A leucine in a surface loop of the bacterial nucleotide exchange factor GrpE was the landmark of this binding site. Around it lay loops of mixed polar and nonpolar character and a hydrophobic patch on the neighbouring strands. The binder was a nanobody. All structures and binding effects described here were computed rather than measured, and may be mistaken.

Target sequence: MSGEQINTIDQLEQSLMGIAVESWRFSRLFARVVNKLDAGEAGRYVNQLRYFQKKVEESLNASGLKLVNVEGQPFDPGMAASALNIGDFGPDDQLLVDQMVEPIIMGPEGLRKQGTVMLRKVHA

Starting nanobody: DVQLVESGGGLVQPGGSLRLSCAASGFTIRRFTAGWFRQAPGKEREFIGAIGALSDSTYYAVSEKGRFTISRDNSKNTLYLQMNSLRPEDTAVYYCAARIAVFGFTRRPEDYDYWGQGTLVTVSS

Structure prediction before any mutation:
Amino acid sequence: MSGEQINTIDQLEQSLMGIAVESWRFSRLFARVVNKLDAGEAGRYVNQLRYFQKKVEESLNASGLKLVNVEGQPFDPGMAASALNIGDFGPDDQLLVDQMVEPIIMGPEGLRKQGTVMLRKVHA
Amino acid sequence: DVQLVESGGGLVQPGGSLRLSCAASGFTIRRFTAGWFRQAPGKEREFIGAIGALSDSTYYAVSEKGRFTISRDNSKNTLYLQMNSLRPEDTAVYYCAARIAVFGFTRRPEDYDYWGQGTLVTVSS
Repeated sequence: MSGEQINTIDQLEQSLMGIAVESWRFSRLFARVVNKLDAGEAGRYVNQLRYFQKKVEESLNASGLKLVNVEGQPFDPGMAASALNIGDFGPDDQLLVDQMVEPIIMGPEGLRKQGTVMLRKVHA
Repeated sequence: DVQLVESGGGLVQPGGSLRLSCAASGFTIRRFTAGWFRQAPGKEREFIGAIGALSDSTYYAVSEKGRFTISRDNSKNTLYLQMNSLRPEDTAVYYCAARIAVFGFTRRPEDYDYWGQGTLVTVSS
């Protein structure tokens, strides 16, 4: 397997992951905007968002990639995510993922990209 | 084909040191949570420690704190266990294991997806 062939596959995968991250970020932003609308106005936008997310997921799955959301899960340093606000907490604090800033990306051979999260204490 | 192969086991005197290796093939070890277990005769598999996917974060069983160190060499696709101050009660078959889930560390053997065949460590005079 040639070095040029390996580099091209790696470059395409990196580009696909970049598109996936930005699509995920936009979906989250769009969801927040829709949550500010009343229920009658929000309904069609919720459906459009659901369809967009489904199509992105289908495209990623066809390439063996999967976005993983760990919001609400307990956090420890073994989780495949970096915490932006880890310095706000002490060693005895029980922590959970409050917000996914960037998604975790899995491929067929394991973890491809760590996510980025914000944490909060359990039972503040 | 996915494979983990441990090596470096053997006979060592009490107080001695030993470094075990776990060579991975068919997959990239740094993309998994990877860890070490041991099993003494007649006992259940015991968690030693693990290292996180794509990270340098490690987690150890309290009983082995300070004596054992887990590391990973990504260029060799290999996981290591450095064991110091060995005691006769450390005599066991040592296994490496890898886990494809992305959630935090786990001590439970049933949560690990891939296992090596084991390497025997005997600590005796």

In the starting model, that leucine, Leu111 of GrpE, met the nanobody's Arg31 from CDR1 and its Ala53 and Leu54 from CDR2. From CDR3, Val102 reached the strands, while Phe103 and Phe105 lay along the target loop running from Val70 to Ala80. Each mutant was made from the working design, the best nanobody up to that point.

## Positions 53 and 102

Methionine in place of Ala53, with tryptophan in place of Val102, was disfavored by the calculation. Ala53 had rested on the target's Leu111, and Val102 against its Val68, Ala80, Ile104 and Met106. The mutant could not be placed reliably. Crowding by either larger side chain was a plausible cause.

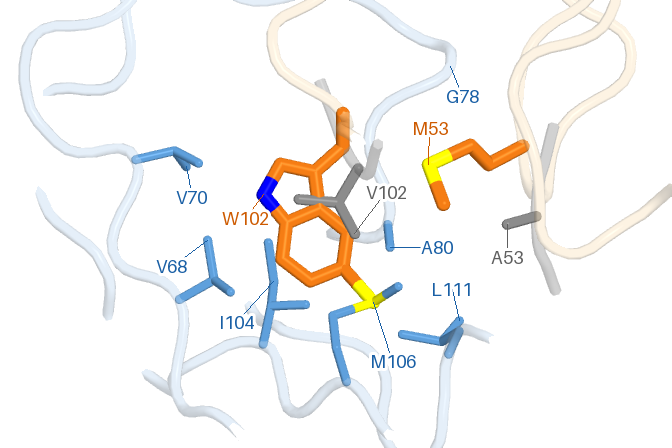
Tryptophan in place of Val102 and methionine in place of Ala53, with old side chains gray, new ones orange and target residues, including Ala80, Met106 and Leu111, blue. Dashes in these pictures mark polar contacts in a single prediction; the text follows the consensus of the predictions, so the two can differ.

## Positions 31 and 57

Predicted binding was weaker with tyrosine in place of Arg31 and lysine in place of Ser57. Arg31 had lain along GrpE's Gly110, Leu111 and Arg112, and Ser57 against its Pro77. No dependable arrangement emerged, and the loss could not be assigned to either mutation.

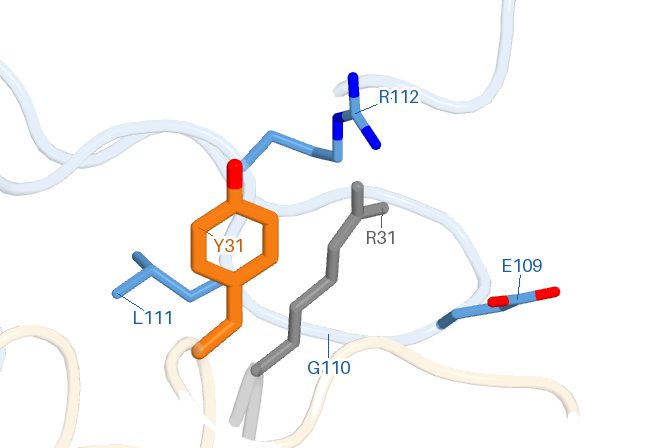
Tyrosine in place of Arg31, beside target residues Glu109 to Arg112.

## Positions 103 and 106

Asparagine in place of Phe103, with serine in place of Thr106, was expected to enhance affinity, and this mutant became the working design. The phenyl ring had pressed on the target's Val70 and Gln73, whereas the asparagine only grazed its Gln73, Asp76 and Met79. Neither residue at binder position 106 made a lasting contact. The nanobody's Leu54 gained a contact with GrpE's Arg112, and its Ser57 eased off GrpE's Pro77. A small amide may have suited this partly polar loop, although the two mutations were not separated here.

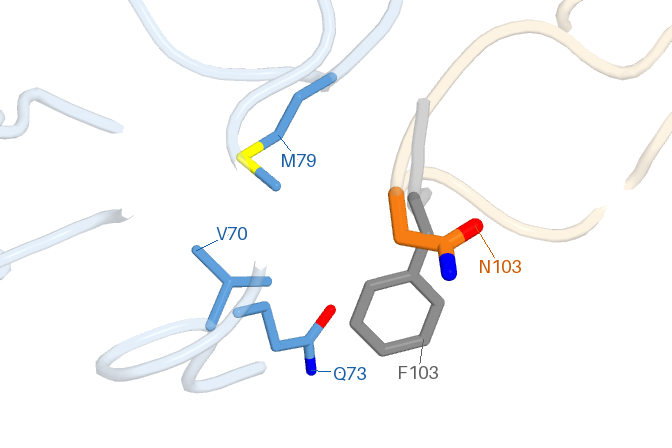
Asparagine in place of Phe103, near the target's Val70, Gln73 and Met79.

## Position 31

Threonine in place of Arg31 was far inferior by the score. The arginine had formed a backbone hydrogen bond with the target's Leu111 and packed along that loop, despite the nearby positive charge of the target's Arg112. Threonine removed the like charge but gave no trustworthy complex, suggesting that the long side chain's packing outweighed any repulsion.

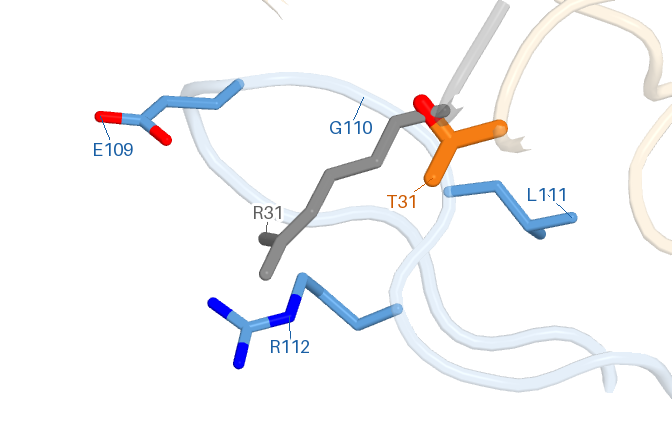
Threonine in place of Arg31, with the target's Gly110, Leu111 and Arg112.

## Position 53

Glycine in place of Ala53 was expected to reduce affinity sharply. The mutation deleted the methyl group at the contact with GrpE's Leu111, and the binding geometry became uncertain. Lost packing, a more flexible CDR2, or both could have been responsible.

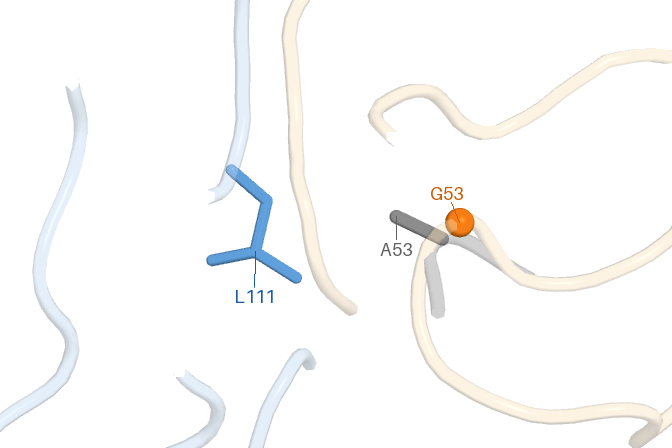
Glycine in place of Ala53, laid onto the earlier design's pose beside the target's Leu111.

## Position 103

Aspartate in place of Asn103 left predicted binding essentially unchanged, and asparagine was retained. Both side chains brushed the target's Gln73, Asp76 and Met79, although the nanobody's Leu54 lost its contact with GrpE's Arg112. The contact at position 103 was apparently loose enough to tolerate a negative charge near a target aspartate.

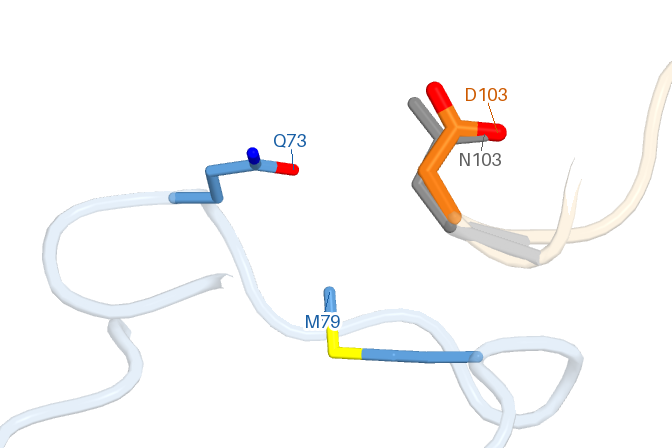
Aspartate in place of Asn103, near the target's Gln73 and Met79.

## Position 54

The calculation strongly disfavored aspartate in place of Leu54. The leucine had leaned on GrpE's Leu111 and Arg112, and the mutant found no convincing position. A carboxylate might in principle have paired with that arginine, but the result suggested that nonpolar contact mattered more.

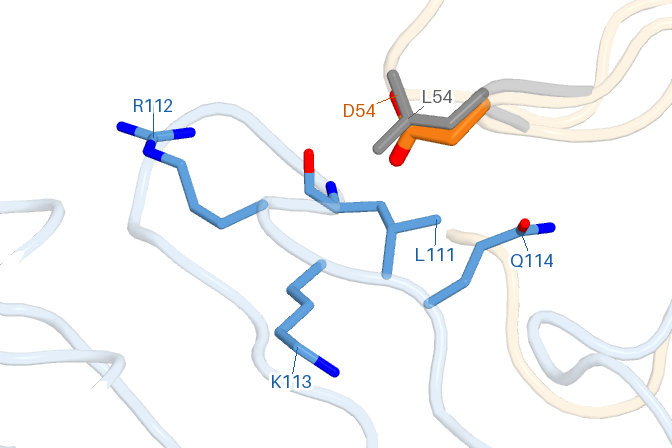
Aspartate in place of Leu54, laid onto the earlier design's pose by target residues Leu111 to Gln114.

## Position 31

Isoleucine in place of Arg31 made predicted binding much weaker. Arginine's contacts with target residues Gly110 to Arg112 gave way to an ill-defined complex. Isoleucine, like threonine, is short and branched near the backbone, a shape that probably could not follow this loop, whatever its polarity.

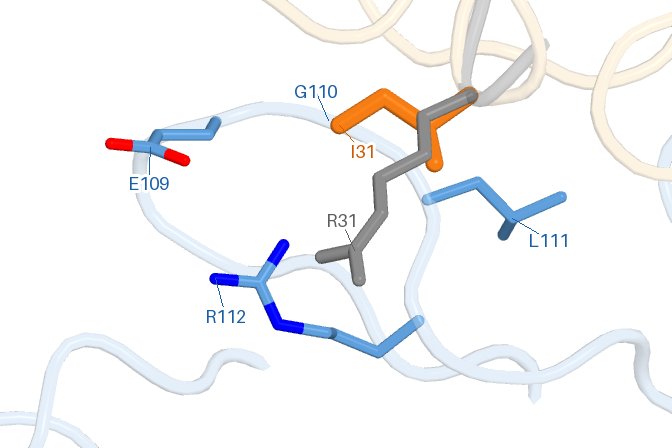
Isoleucine in place of Arg31, laid onto the earlier design's pose along target residues Glu109 to Arg112.

## Position 102

Tryptophan in place of Val102, this time alone, was expected to hurt badly. In the working design, valine touched the target's Ala80 and Met106 and shared a backbone hydrogen bond with that alanine. The mutant had no reliable placement, perhaps because the indole was too bulky to let the backbones meet.

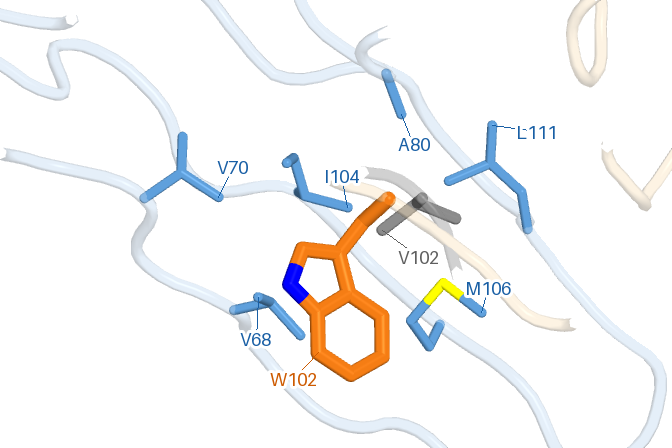
Tryptophan in place of Val102, among the target's Val68, Ala80, Ile104 and Met106.

## Positions 53 and 105

A mutant with glutamate in place of Ala53 and leucine in place of Phe105 was greatly inferior by the score. Ala53 had touched GrpE's Leu111, while Phe105 had covered its Pro77 and Gly78 and made a backbone hydrogen bond to its Asp76. The new contacts could not be determined. A charge beside the target's leucine was a likely liability, but loss of the ring may also have contributed.

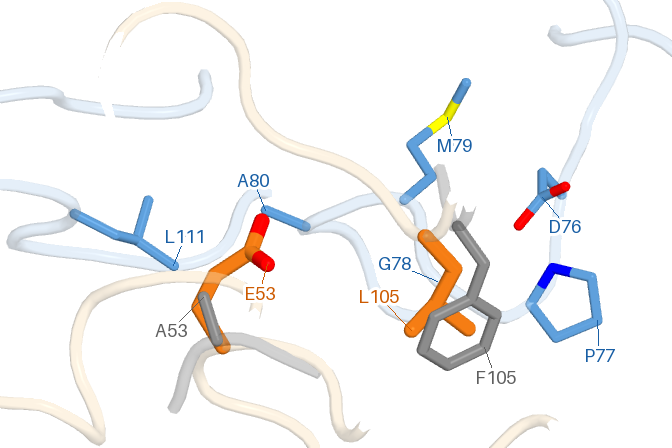
Leucine in place of Phe105 and glutamate in place of Ala53, laid onto the earlier design's pose near the target's Asp76, Pro77, Gly78 and Leu111.

## Positions 54 and 103

Alanine in place of Leu54, combined with isoleucine in place of Asn103, was heavily disfavored by the calculation. Leu54 had packed against the target's Leu111 and Arg112, and Asn103 had skimmed its Gln73, Asp76 and Met79. No credible complex remained. Alanine may have been too short to reach its partners, though the isoleucine could not be excluded as a cause.

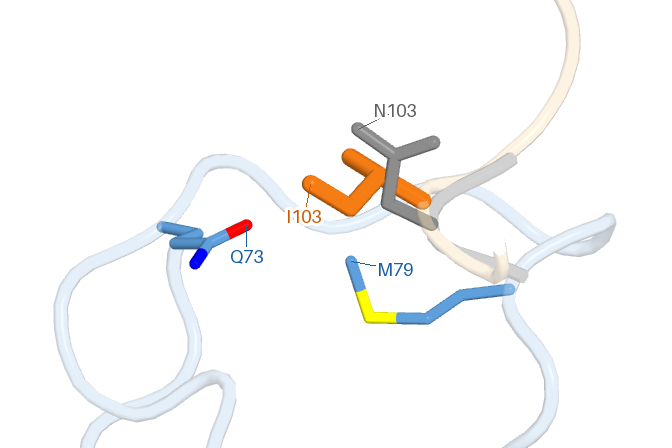
Isoleucine in place of Asn103, beside the target's Gln73 and Met79.

## Position 33

With isoleucine in place of Thr33, predicted binding was stronger, and the mutation was carried forward. Either side chain made only glancing contact with GrpE's Gly78, and the nanobody's Leu54 lost its packing on GrpE's Arg112. The contacts did not explain the gain.

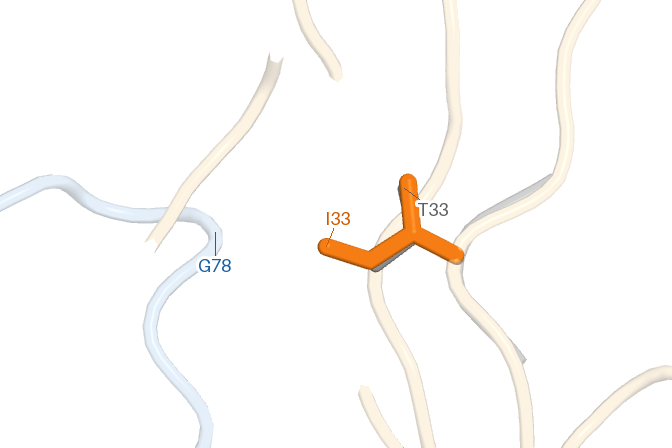
Isoleucine in place of Thr33, near the target's Gly78.

## Positions 53 and 102

Histidine in place of Ala53 and isoleucine in place of Val102 were together expected to reduce affinity greatly. The alanine had met the target's Leu111 and the valine its Ala80 and Met106, but the mutant's position was unresolved. Both mutations added volume, again suggesting limited room. Whether isoleucine alone would have fitted remained unknown.

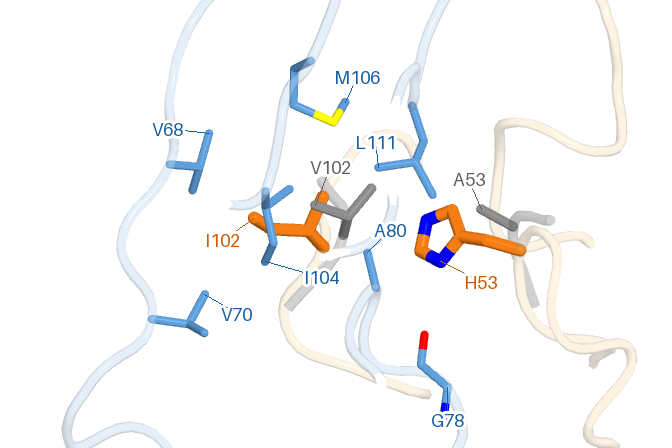
Isoleucine in place of Val102 and histidine in place of Ala53, with the target's Ala80, Met106 and Leu111.

## Position 57

Threonine in place of Ser57 was favored by the calculation and entered the working design. Serine had scarcely reached GrpE's Pro77, whereas threonine packed against it. The added methyl group probably offered the proline ring a better nonpolar partner.

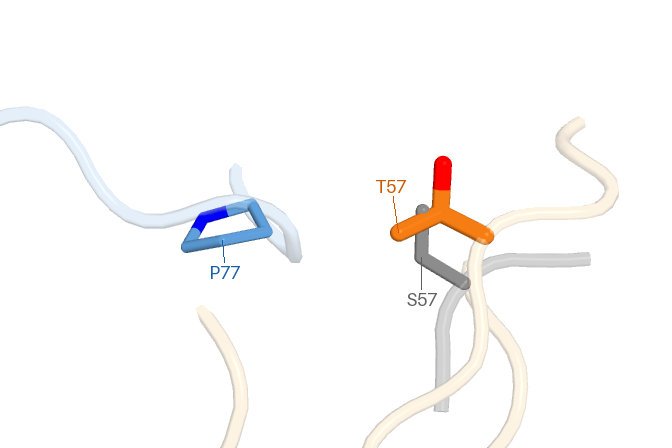
Threonine in place of Ser57, beside the target's Pro77.

## Positions 57 and 103

Serine in place of Thr57 and phenylalanine in place of Asn103, both starting residues, gave far weaker predicted binding. Serine kept the contact with the target's Pro77 in this model. Phenylalanine exchanged the amide's light contacts for packing on the target's Val70 and Gln73. These contacts offered no clear reason for the decline.

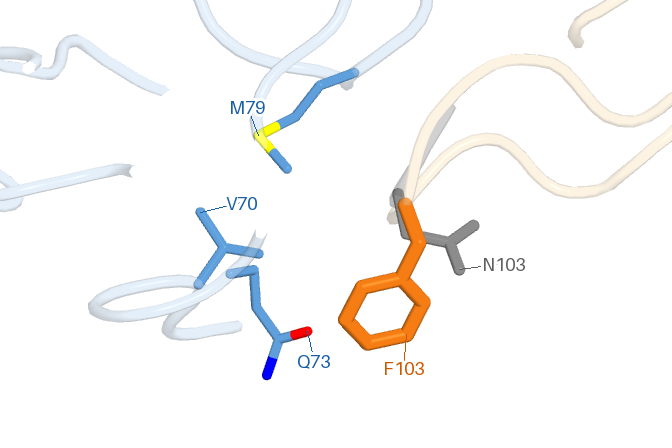
Phenylalanine in place of Asn103, with the target's Val70, Gln73 and Met79.

## Position 103

Phenylalanine in place of Asn103, with Thr57 retained, was expected to hurt severely. The ring again settled on GrpE's Val70 and Gln73, while the neighbouring Val102 of the nanobody gained packing on GrpE's Val68 and lost it on Ala80. This mutant isolated the preference for asparagine and suggested that the ring made its contacts at the cost of shifting the valine.

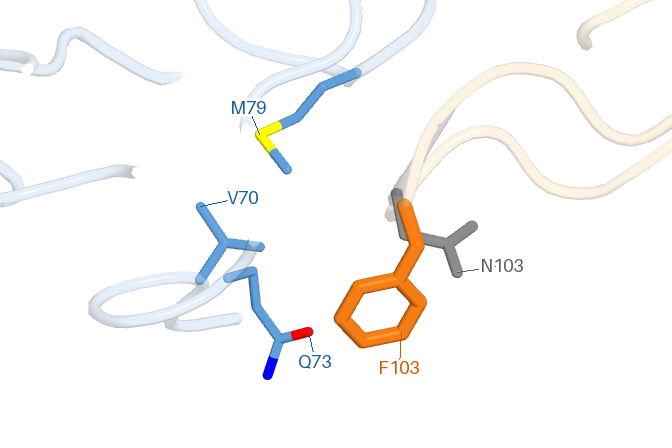
Phenylalanine in place of Asn103, near the target's Val70, Gln73 and Met79.

## Positions 33 and 105

Threonine in place of Ile33, with lysine in place of Phe105, was superior by the score, and both mutations were kept. Position 33 still only grazed the target's Gly78. Lysine gave up the phenylalanine's packing on GrpE's Pro77 and Gly78 and its backbone hydrogen bond to Asp76, which it merely brushed.

The nanobody's Tyr59 now covered that proline and glycine, and its Val102 regained the target's Val68. Binder residues Arg31, Leu54 and Thr57 lost packing on the target's Leu111, Gln114 and Pro77, respectively. Removing one ring may have made room for another, but neither mutation was tested alone on this design.

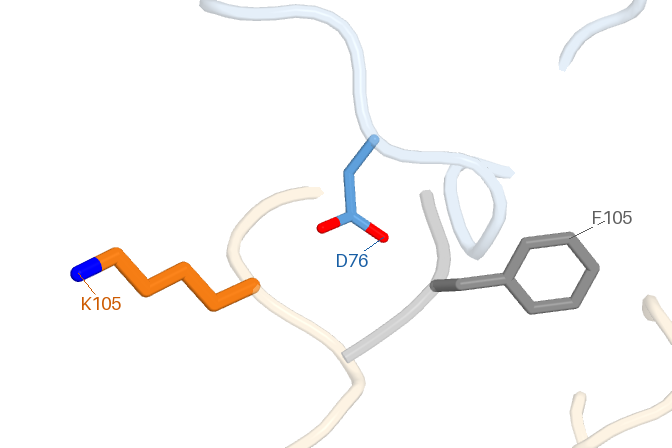
Lysine in place of Phe105 near the target's Asp76, with the old binder laid onto the new pose.

## The resulting nanobody

The best design overall: DVQLVESGGGLVQPGGSLRLSCAASGFTIRRFTAGWFRQAPGKEREFIGAIGALSDTTYYAVSEKGRFTISRDNSKNTLYLQMNSLRPEDTAVYYCAARIAVNGKSRRPEDYDYWGQGTLVTVSS

This nanobody carried threonine in place of Ser57, asparagine in place of Phe103, lysine in place of Phe105 and serine in place of Thr106. Its predicted binding was far stronger than that of the start, and its interface was modelled with confidence. In the final model, its Asn103 touched GrpE's Val70 and hydrogen-bonded to Gln73, and its Ser106 hydrogen-bonded to GrpE's Asp76.

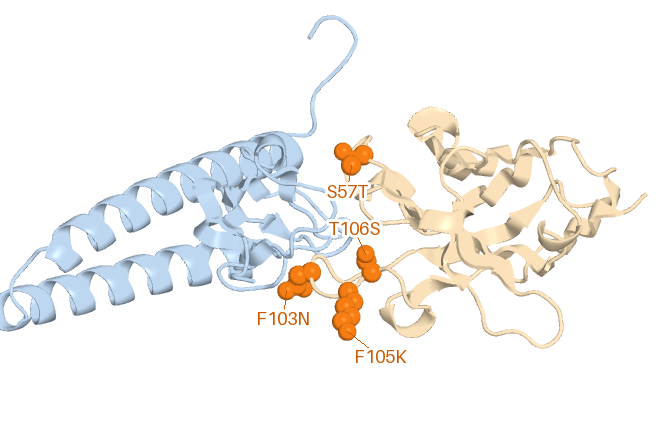
The whole final complex, with GrpE pale blue, the nanobody pale orange and the side chains that differ from the start as orange spheres.

The predictions favored a binder held by backbone hydrogen bonds from Arg31 to the target's Leu111 and from Val102 to the target's Ala80. Around GrpE's leucine they favored the long arginine at binder position 31, a small alanine at 53 and a nonpolar leucine at 54, with the untested Phe32 packed alongside. A compact valine at 102 suited the hydrophobic strands. Beside it, the calculation preferred a small polar residue at 103, either asparagine or aspartate. The target's Pro77 appeared to benefit from nonpolar cover, supplied in the end by the binder's Tyr59.

The changes to avoid, by these predictions, were short branched residues at 31, glycine at 53, aspartate at 54, tryptophan at 102 and phenylalanine at 103. Larger residues at 53 and alanine at 54 were also suspect, although they were tried only alongside other mutations.